Biochemist: The target is an ANTAR domain-containing protein from Actinomycetes: MADTATIGILQERAVRHGETLSEQLQTALNSRVTIEQAKGVLAVTGGLSMNDAFTALRAYARSHNLMLGNVARALAERKLDPALLLPRRDHTS

The starting binder is a nanobody, numbered sequentially along its chain: QVQLQESGGGLVQAGGSLRLSCAASGNTDSINEMGWYRQAPGKERELVASIFSIGVIFYADSVKGRFTISRDNAKNTVYLQMNSLKPEDTAVYYCAAADYEDYDYDDYDGYEMNYWGQGTQVTVSS

Co-folded model of the target and the binder:
């Protein structure tokens, strides 16, 4: 089961093991790319604009108390089903 | 360039109700989340409820079933109906808004809000 709690546990373990400065810097530099990849996955899967895809990503992270970057990475790596993040059809603006 | 103005706070007895309002003005076209945070003395500010432009709504576990967030898109106004209030709900309540055009990609957590109101005091007496 590759749920969001599992993702959070793995990141915490990496921090506890004293990641090098180089690894920390690489994570920061990659966050933009990963988030854009996740937006692309959601936009294609759900027929969403890029702005709505980002909003869906943020809403999911908020709802599950997860880091946005970790959710994005899970989507980009195909470890999280993008359908779980898509807004429901019966909801109006 | 977005201003948030809160209203509706006050003093109420336990079991009572209050309704908070937050009006957003300025350049609101790219606001994709509005919500309510609260901060009690000596505690960190915590998210209470938020509503996203795609229709998703979030509530903190401590307020589920008692609080209802809603939005009037025509007025760019968000409301928090607070029922069955408890002394533990005593806090300064802040309205906040996020703008997808101002998202800071260096914030890996992704929880930053771009705009904040001045806060309104809610006091629930036992």
């Amino acid at each position: 089961m590759a749920d969001t709690a599992t993702i959070g546990i793995l990141q915490e373990r990496a921090v506890r093991h004293g990641e090098t400065l180089s690894e920390q810097l690489q994570t920061a530099l990659n966050s933009r790319v990963t988030i854009e990849q996740a937006k692309g996955v959601l936009a294609v899967t759900g027929g969403l604009s890029m702005n709505d895809a980002f909003t869906a990503l943020r809403a999911y992270a908020r709802s599950h108390n997860l880091m946005l970057g970790n959710v994005a990475r899970a989507l980009a790596e195909r470890k999280l089903d993008p359908a779980l993040l898509l807004p429901r059809r019966d909801h109006t603006s | 360039q977005v201003q948030l103005q809160e209203s509706g706070g006050g003093l109420v007895q336990a079991g009572g109700s209050l309704r908070l309002s937050c009006a957003a003005s300025g350049n609101t076209d790219s606001i994709n989340e509005m919500g309510w945070y609260r901060q009690a003395p000596g505690k960190e500010r915590e998210l209470v409820a938020s509503i996203f432009s795609i229709g998703v709504i979030f509530y903190a576990d401590s307020v589920k079933g008692r609080f209802t967030i809603s939005r009037d898109n025509a007025k760019n106004t968000v409301y928090l109906q607070m029922n069955s209030l408890k002394p533990e709900d005593t806090a300064v309540y802040y309205c906040a808004a996020a703008d997808y055009e101002d998202y800071d990609y260096d914030d890996y957590d992704g929880y930053e809000m771009n705009y904040w109101g001045q806060g309104t005091q809610v006091t629930v007496s036992s």

How does it sit?

Structural biologist: Against a mostly helical surface. The binder's Glu33, in CDR1, pairs with target Arg58 and Arg62. CDR2 lies along that helix, while CDR3 reaches target Ile35, Phe54 and the backbone around Leu68. Every structure here, and every gain, loss or tie, is computed rather than measured.

Biochemist: Call the best design so far the parent. The first round is S53H/Y108F. In CDR2, Ser53 grazes target Thr55; in CDR3, Tyr108 hydrogen-bonds to target Leu68, Gly69 and Asn70. Would binding differ?

Structural biologist: Yes, it is predicted to be far weaker. His53 still grazes Thr55, but Phe108 rests on target Arg13 and Met67 without those bonds. The missing hydroxyl may have positioned the loop.

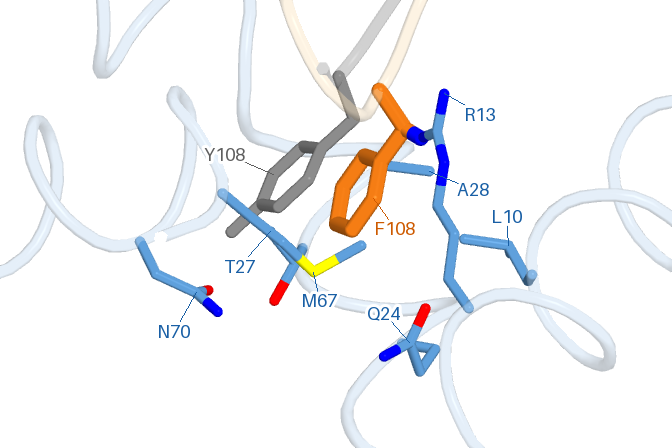
Y108F near target Arg13, Met67 and Asn70, with the old side chain gray, the new orange and target residues blue. Throughout, dashed lines are the polar contacts of just the one model drawn; the text goes by what most predictions agree on, which may be fewer bonds.

Biochemist: In CDR1, Asn32 hydrogen-bonds to target Thr55; in CDR3, the Gly110 backbone bonds to target Arg58. With N32I/G110Y, does the binder hold on differently?

Structural biologist: Not appreciably in the prediction, so the parent stays. Ile32 packs against target Phe54 and Thr55, and Tyr110 against Leu68, but binder Asp109 loses its backbone bond to Leu68. Gains and losses may cancel.

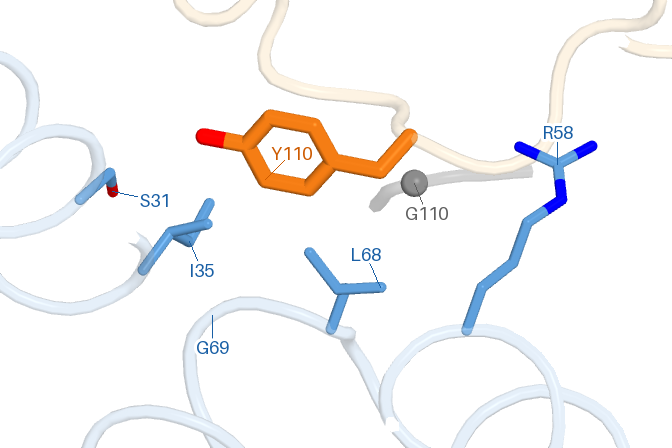
G110Y near target Arg58 and Leu68.

Biochemist: CDR2's Phe52 covers target Thr55, Arg58, Ala59 and Arg62, and CDR3's Tyr103 covers target Ile35, Phe54 and Leu68. Does F52E/Y103M bind more tightly?

Structural biologist: No, computed binding is far weaker, with no reliable pose. Removing two aromatic rings probably strips away central packing.

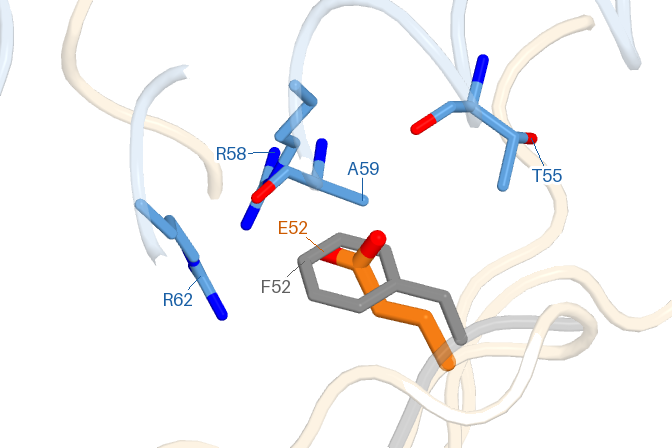
F52E beside target Thr55, Arg58, Ala59 and Arg62.

Biochemist: F52L/E112F changes the same Phe52, plus CDR3's Glu112, whose backbone bonds to target Arg58. Would that alter binding?

Structural biologist: Yes, predicted binding falls sharply, and the binder's placement is uncertain. Leucine may not replace a flat ring, though losing a negative charge near arginine could also matter.

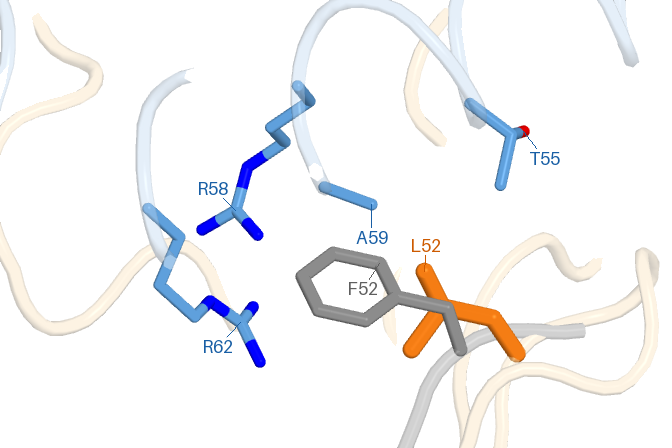
F52L beside target Thr55, Arg58, Ala59 and Arg62.

Biochemist: N32L/G55M/Y111K replaces Asn32, on target Thr55; Gly55, in CDR2 without steady contact; and CDR3's Tyr111, which bonds to the backbone of target Ala61 and Leu66 and leans on Arg62. Does the hold change?

Structural biologist: Yes, the modelled hold is far poorer, with no dependable pose. Arg62 might repel the lysine, but the three mutations cannot be separated.

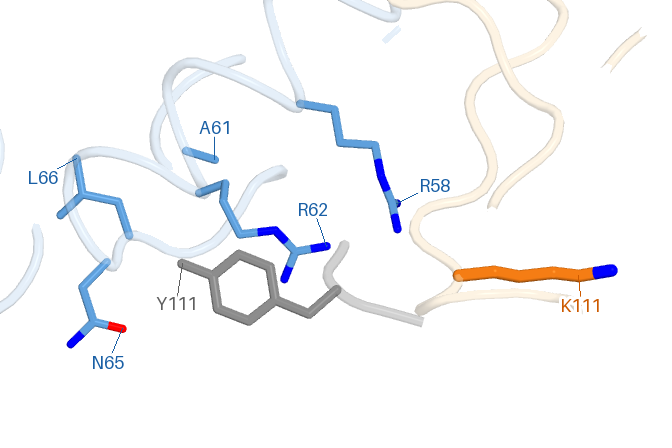
Y111K laid onto the parent's pose, near target Ala61, Arg62 and Leu66.

Biochemist: Y103F/Y111N changes that Tyr111 and the Tyr103 on target Ile35, Phe54 and Leu68. Is binding tighter?

Structural biologist: Yes, it is predicted to be tighter, and this becomes the parent. Phe103 keeps Phe54 and Leu68, while Asn111 only brushes target Arg58 and Arg62. Phenylalanine may suit that nonpolar patch, but the reduced contacts don't explain the gain.

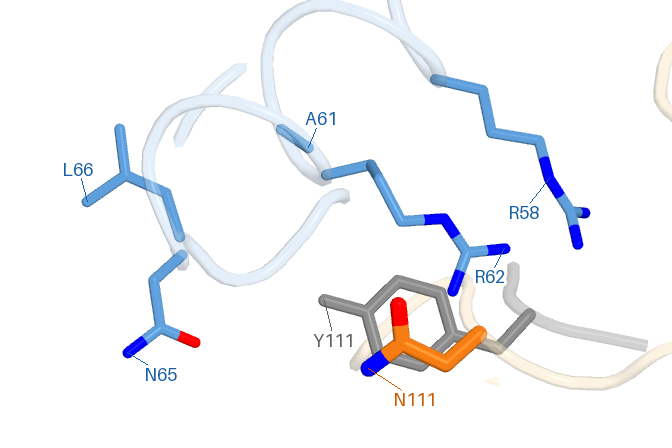
Y111N near target Arg58, Ala61 and Arg62.

Biochemist: Binder Glu33 forms salt bridges with target Arg58 and Arg62, and CDR2's Ser50 grazes the latter. Would E33R/S50M bind differently?

Structural biologist: Yes, far more weakly by prediction, and no trustworthy pose emerges. Reversing the charge probably turns attraction into repulsion, and methionine may add crowding.

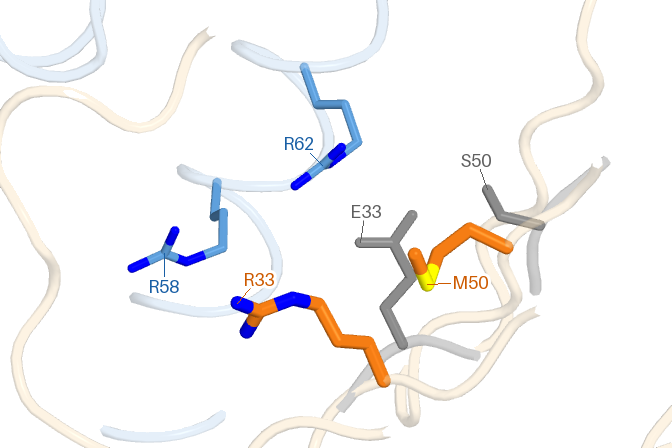
E33R/S50M beside target Arg58 and Arg62.

Biochemist: In CDR3, Ala98 scarcely reaches target Arg58, and Asn114 has no stable contact. Does A98F/N114D change the grip?

Structural biologist: Yes, the computed grip improves, and both carry forward. Phe98 packs against target Phe54 and Arg58, plausibly filling a gap, and binder Tyr100 switches its hydrogen bond from target Asn51 to Lys39. Asp114 makes no steady contact, though its charge could help.

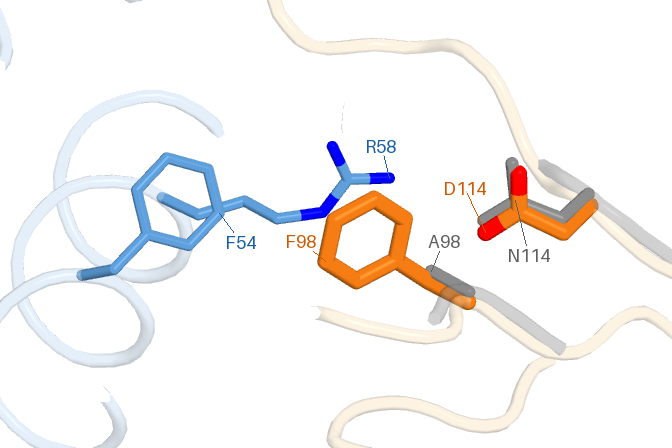
A98F/N114D with target Phe54 and Arg58.

Biochemist: Binder Tyr108 pairs backbones with target Leu68 and Gly69, and Gly110 bonds to target Arg58. Does Y108D/G110L bind more tightly?

Structural biologist: No, predicted binding is much weaker. Leu110 adds a backbone bond to target Arg62, but Asp108 merely skims Leu68. Losing the tyrosine's network probably outweighs that addition in this parent.

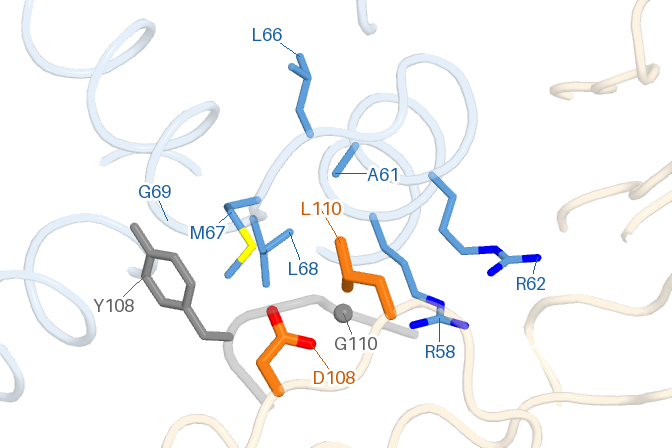
Y108D/G110L near target Arg58, Arg62 and Leu68.

Biochemist: In CDR3, Tyr100 contacts target Lys39, Asn51 and Phe54, Glu112 bonds to target Arg58, and Met113 grazes both arginines. Does Y100S/E112T/M113R hold on differently?

Structural biologist: Yes, it is expected to hold far less well, and its pose is unresolved. A lost ring and more positive charge near the arginines are both plausible causes.

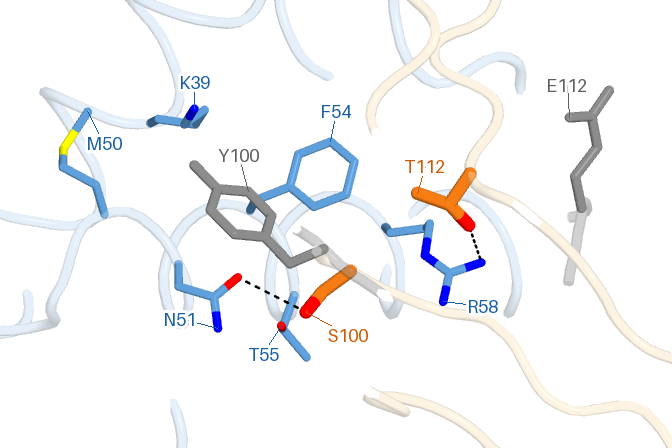
Y100S/E112T near target Lys39, Phe54 and Arg58.

Biochemist: Binder Asn32 now bonds to target Asn51 and Thr55, CDR1's Met34 has no steady contact, and CDR2's Val56 touches target Ala59. Would N32V/M34V/V56N change binding?

Structural biologist: Yes, modelled binding strengthens, making this the parent. Val32 rests on Thr55, Asn56 keeps Ala59, and binder Tyr108 gains a hydrogen bond to target Arg73. The loops may settle differently, but no single mutation can take the credit.

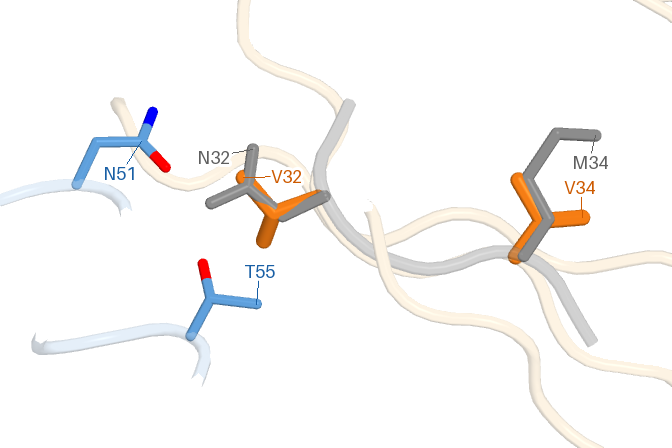
N32V/M34V with target Asn51 and Thr55.

Biochemist: Here binder Tyr108 spans target Met67 to Asn70 and reaches Arg73, while Gly110 still bonds to target Arg58. Does Y108D/G110L tighten binding in this parent?

Structural biologist: No, predicted binding is essentially unchanged, so the parent stays. Asp108 touches Met67, and Leu110 packs against target Arg58, Ala61 and Arg62, perhaps compensating for the ring. The cost of this pair appears to depend on the surrounding sequence.

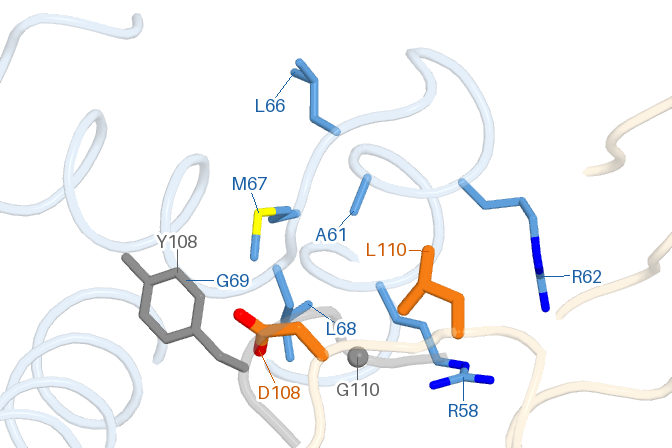
Y108D/G110L near target Arg58, Ala61, Arg62 and Met67.

Biochemist: Binder Phe98 sits on target Phe54 and Arg58, and CDR3's Asp106 brushes target Ala28. Would F98W/D106A bind differently?

Structural biologist: Yes, far more weakly in the model. Trp98 keeps the same partners, but binder Tyr100 loses target Lys39 and Phe54. The larger ring may displace its neighbour, though the lost aspartate could contribute.

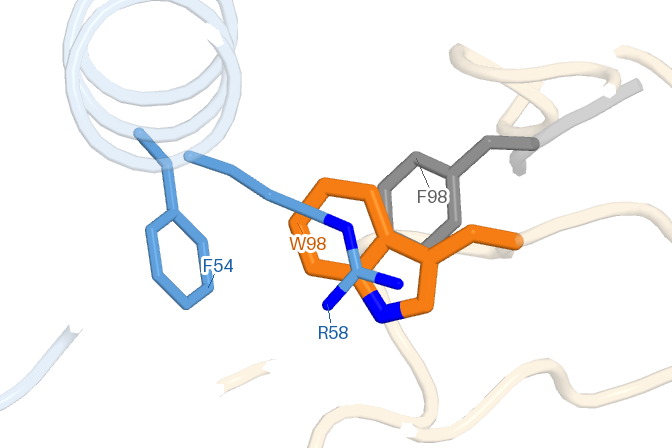
F98W against target Phe54 and Arg58.

Biochemist: Binder Asn111 now hydrogen-bonds to target Arg62, and Met113 lightly touches both arginines. Does N111E/M113D alter the hold?

Structural biologist: Yes, the predicted hold is much worse. Asp113 gains a salt bridge to target Arg58, but Glu111 has no stable contact, and binder Tyr108 loses bonds to target Gly69 and Asn70. Extra acids may distort an already acidic loop.

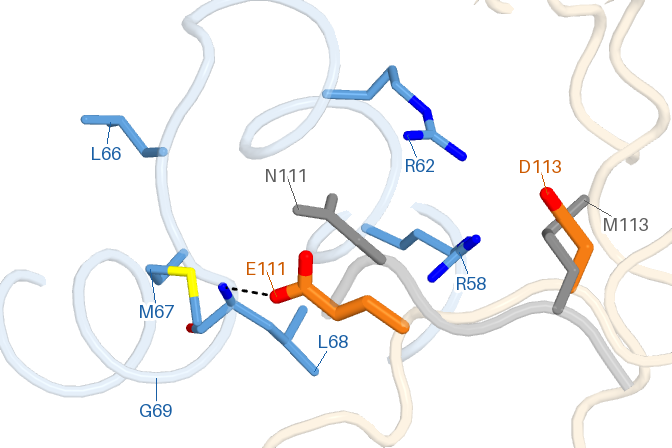
N111E/M113D near target Arg58, Arg62 and Gly69.

Biochemist: F98A/F103Y/N111Y restores starting residues where Phe98 and Phe103 share target Phe54 and Asn111 bonds to target Arg62. Is binding tighter?

Structural biologist: No, it is computed to be far weaker. Tyr111 regains its bonds to the target backbone, but Ala98 loses Phe54 and Tyr103 lacks the contact with target Leu68. That suggests the nonpolar packing matters more.

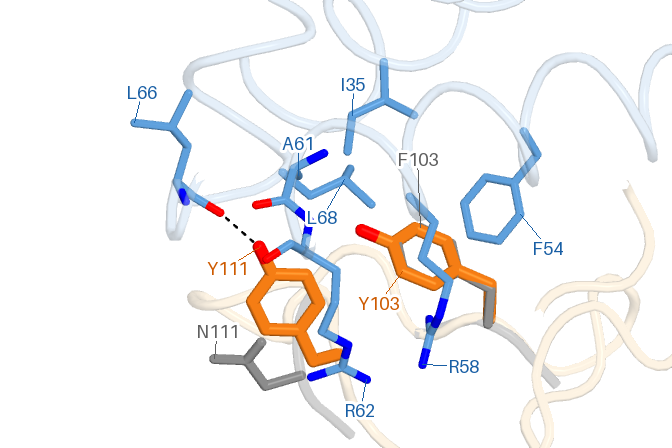
N111Y/F103Y near target Ile35, Phe54, Arg62 and Leu68.

Biochemist: Binder Ser53 grazes target Asn51 and Thr55, while CDR3's Tyr105 lies on target Arg32 and Ile35 and bonds to Glu36. Would S53N/Y105L change binding?

Structural biologist: Yes, it is predicted to weaken. Asn53 has no steady contact, and Leu105 keeps only Arg32, probably because it lacks tyrosine's reach and hydroxyl.

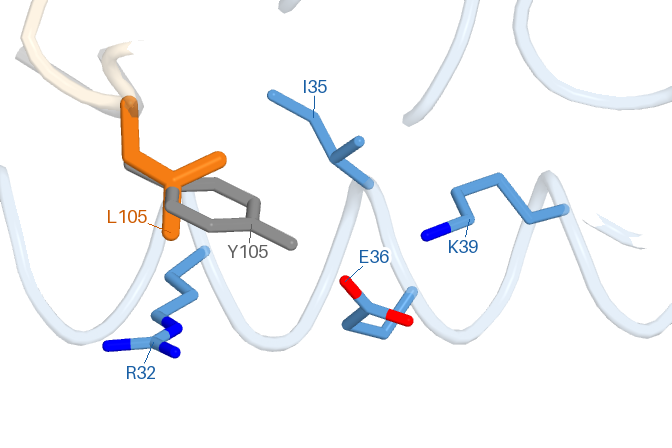
Y105L near target Arg32, Ile35 and Glu36.

Biochemist: Which design comes out best overall?

Structural biologist: The one carrying N32V/M34V/V56N/A98F/Y103F/Y111N/N114D, with a confidently modelled interface and far better predicted binding than the start: QVQLQESGGGLVQAGGSLRLSCAASGNTDSIVEVGWYRQAPGKERELVASIFSIGNIFYADSVKGRFTISRDNAKNTVYLQMNSLKPEDTAVYYCAAFDYEDFDYDDYDGNEMDYWGQGTQVTVSS

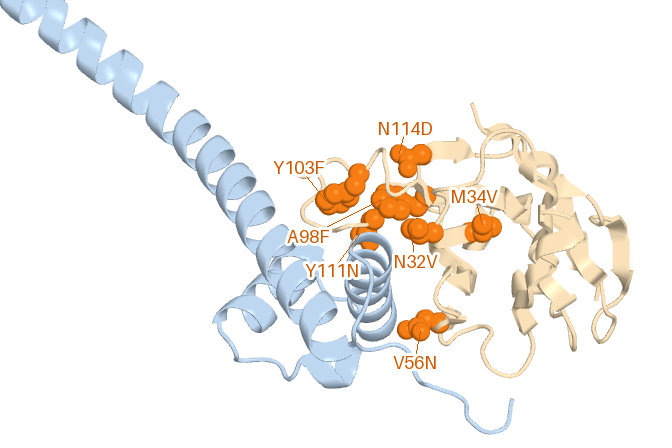
The final complex, with the target pale blue, the binder pale orange and side chains changed from the start as orange spheres.

Biochemist: So what does this target want from a binder?

Structural biologist: The predictions favor meeting target Arg58 and Arg62 with an acid at binder position 33, an aromatic ring at 52 and hydrogen bonds from the CDR3 backbone, with neutral asparagine at 111. Around target Phe54, they favor phenylalanines at binder positions 98 and 103. Tyrosines at 100, 105 and 108 combine packing with hydrogen bonds, although Tyr108 can give way in one parent when Leu110 accompanies it.

They disfavor variants that put positive charge near the arginines, add acids at both 111 and 113, or strip the central rings, and possibly anything larger than phenylalanine at 98. Because the mutations come in groups, each preference for a single position remains an inference.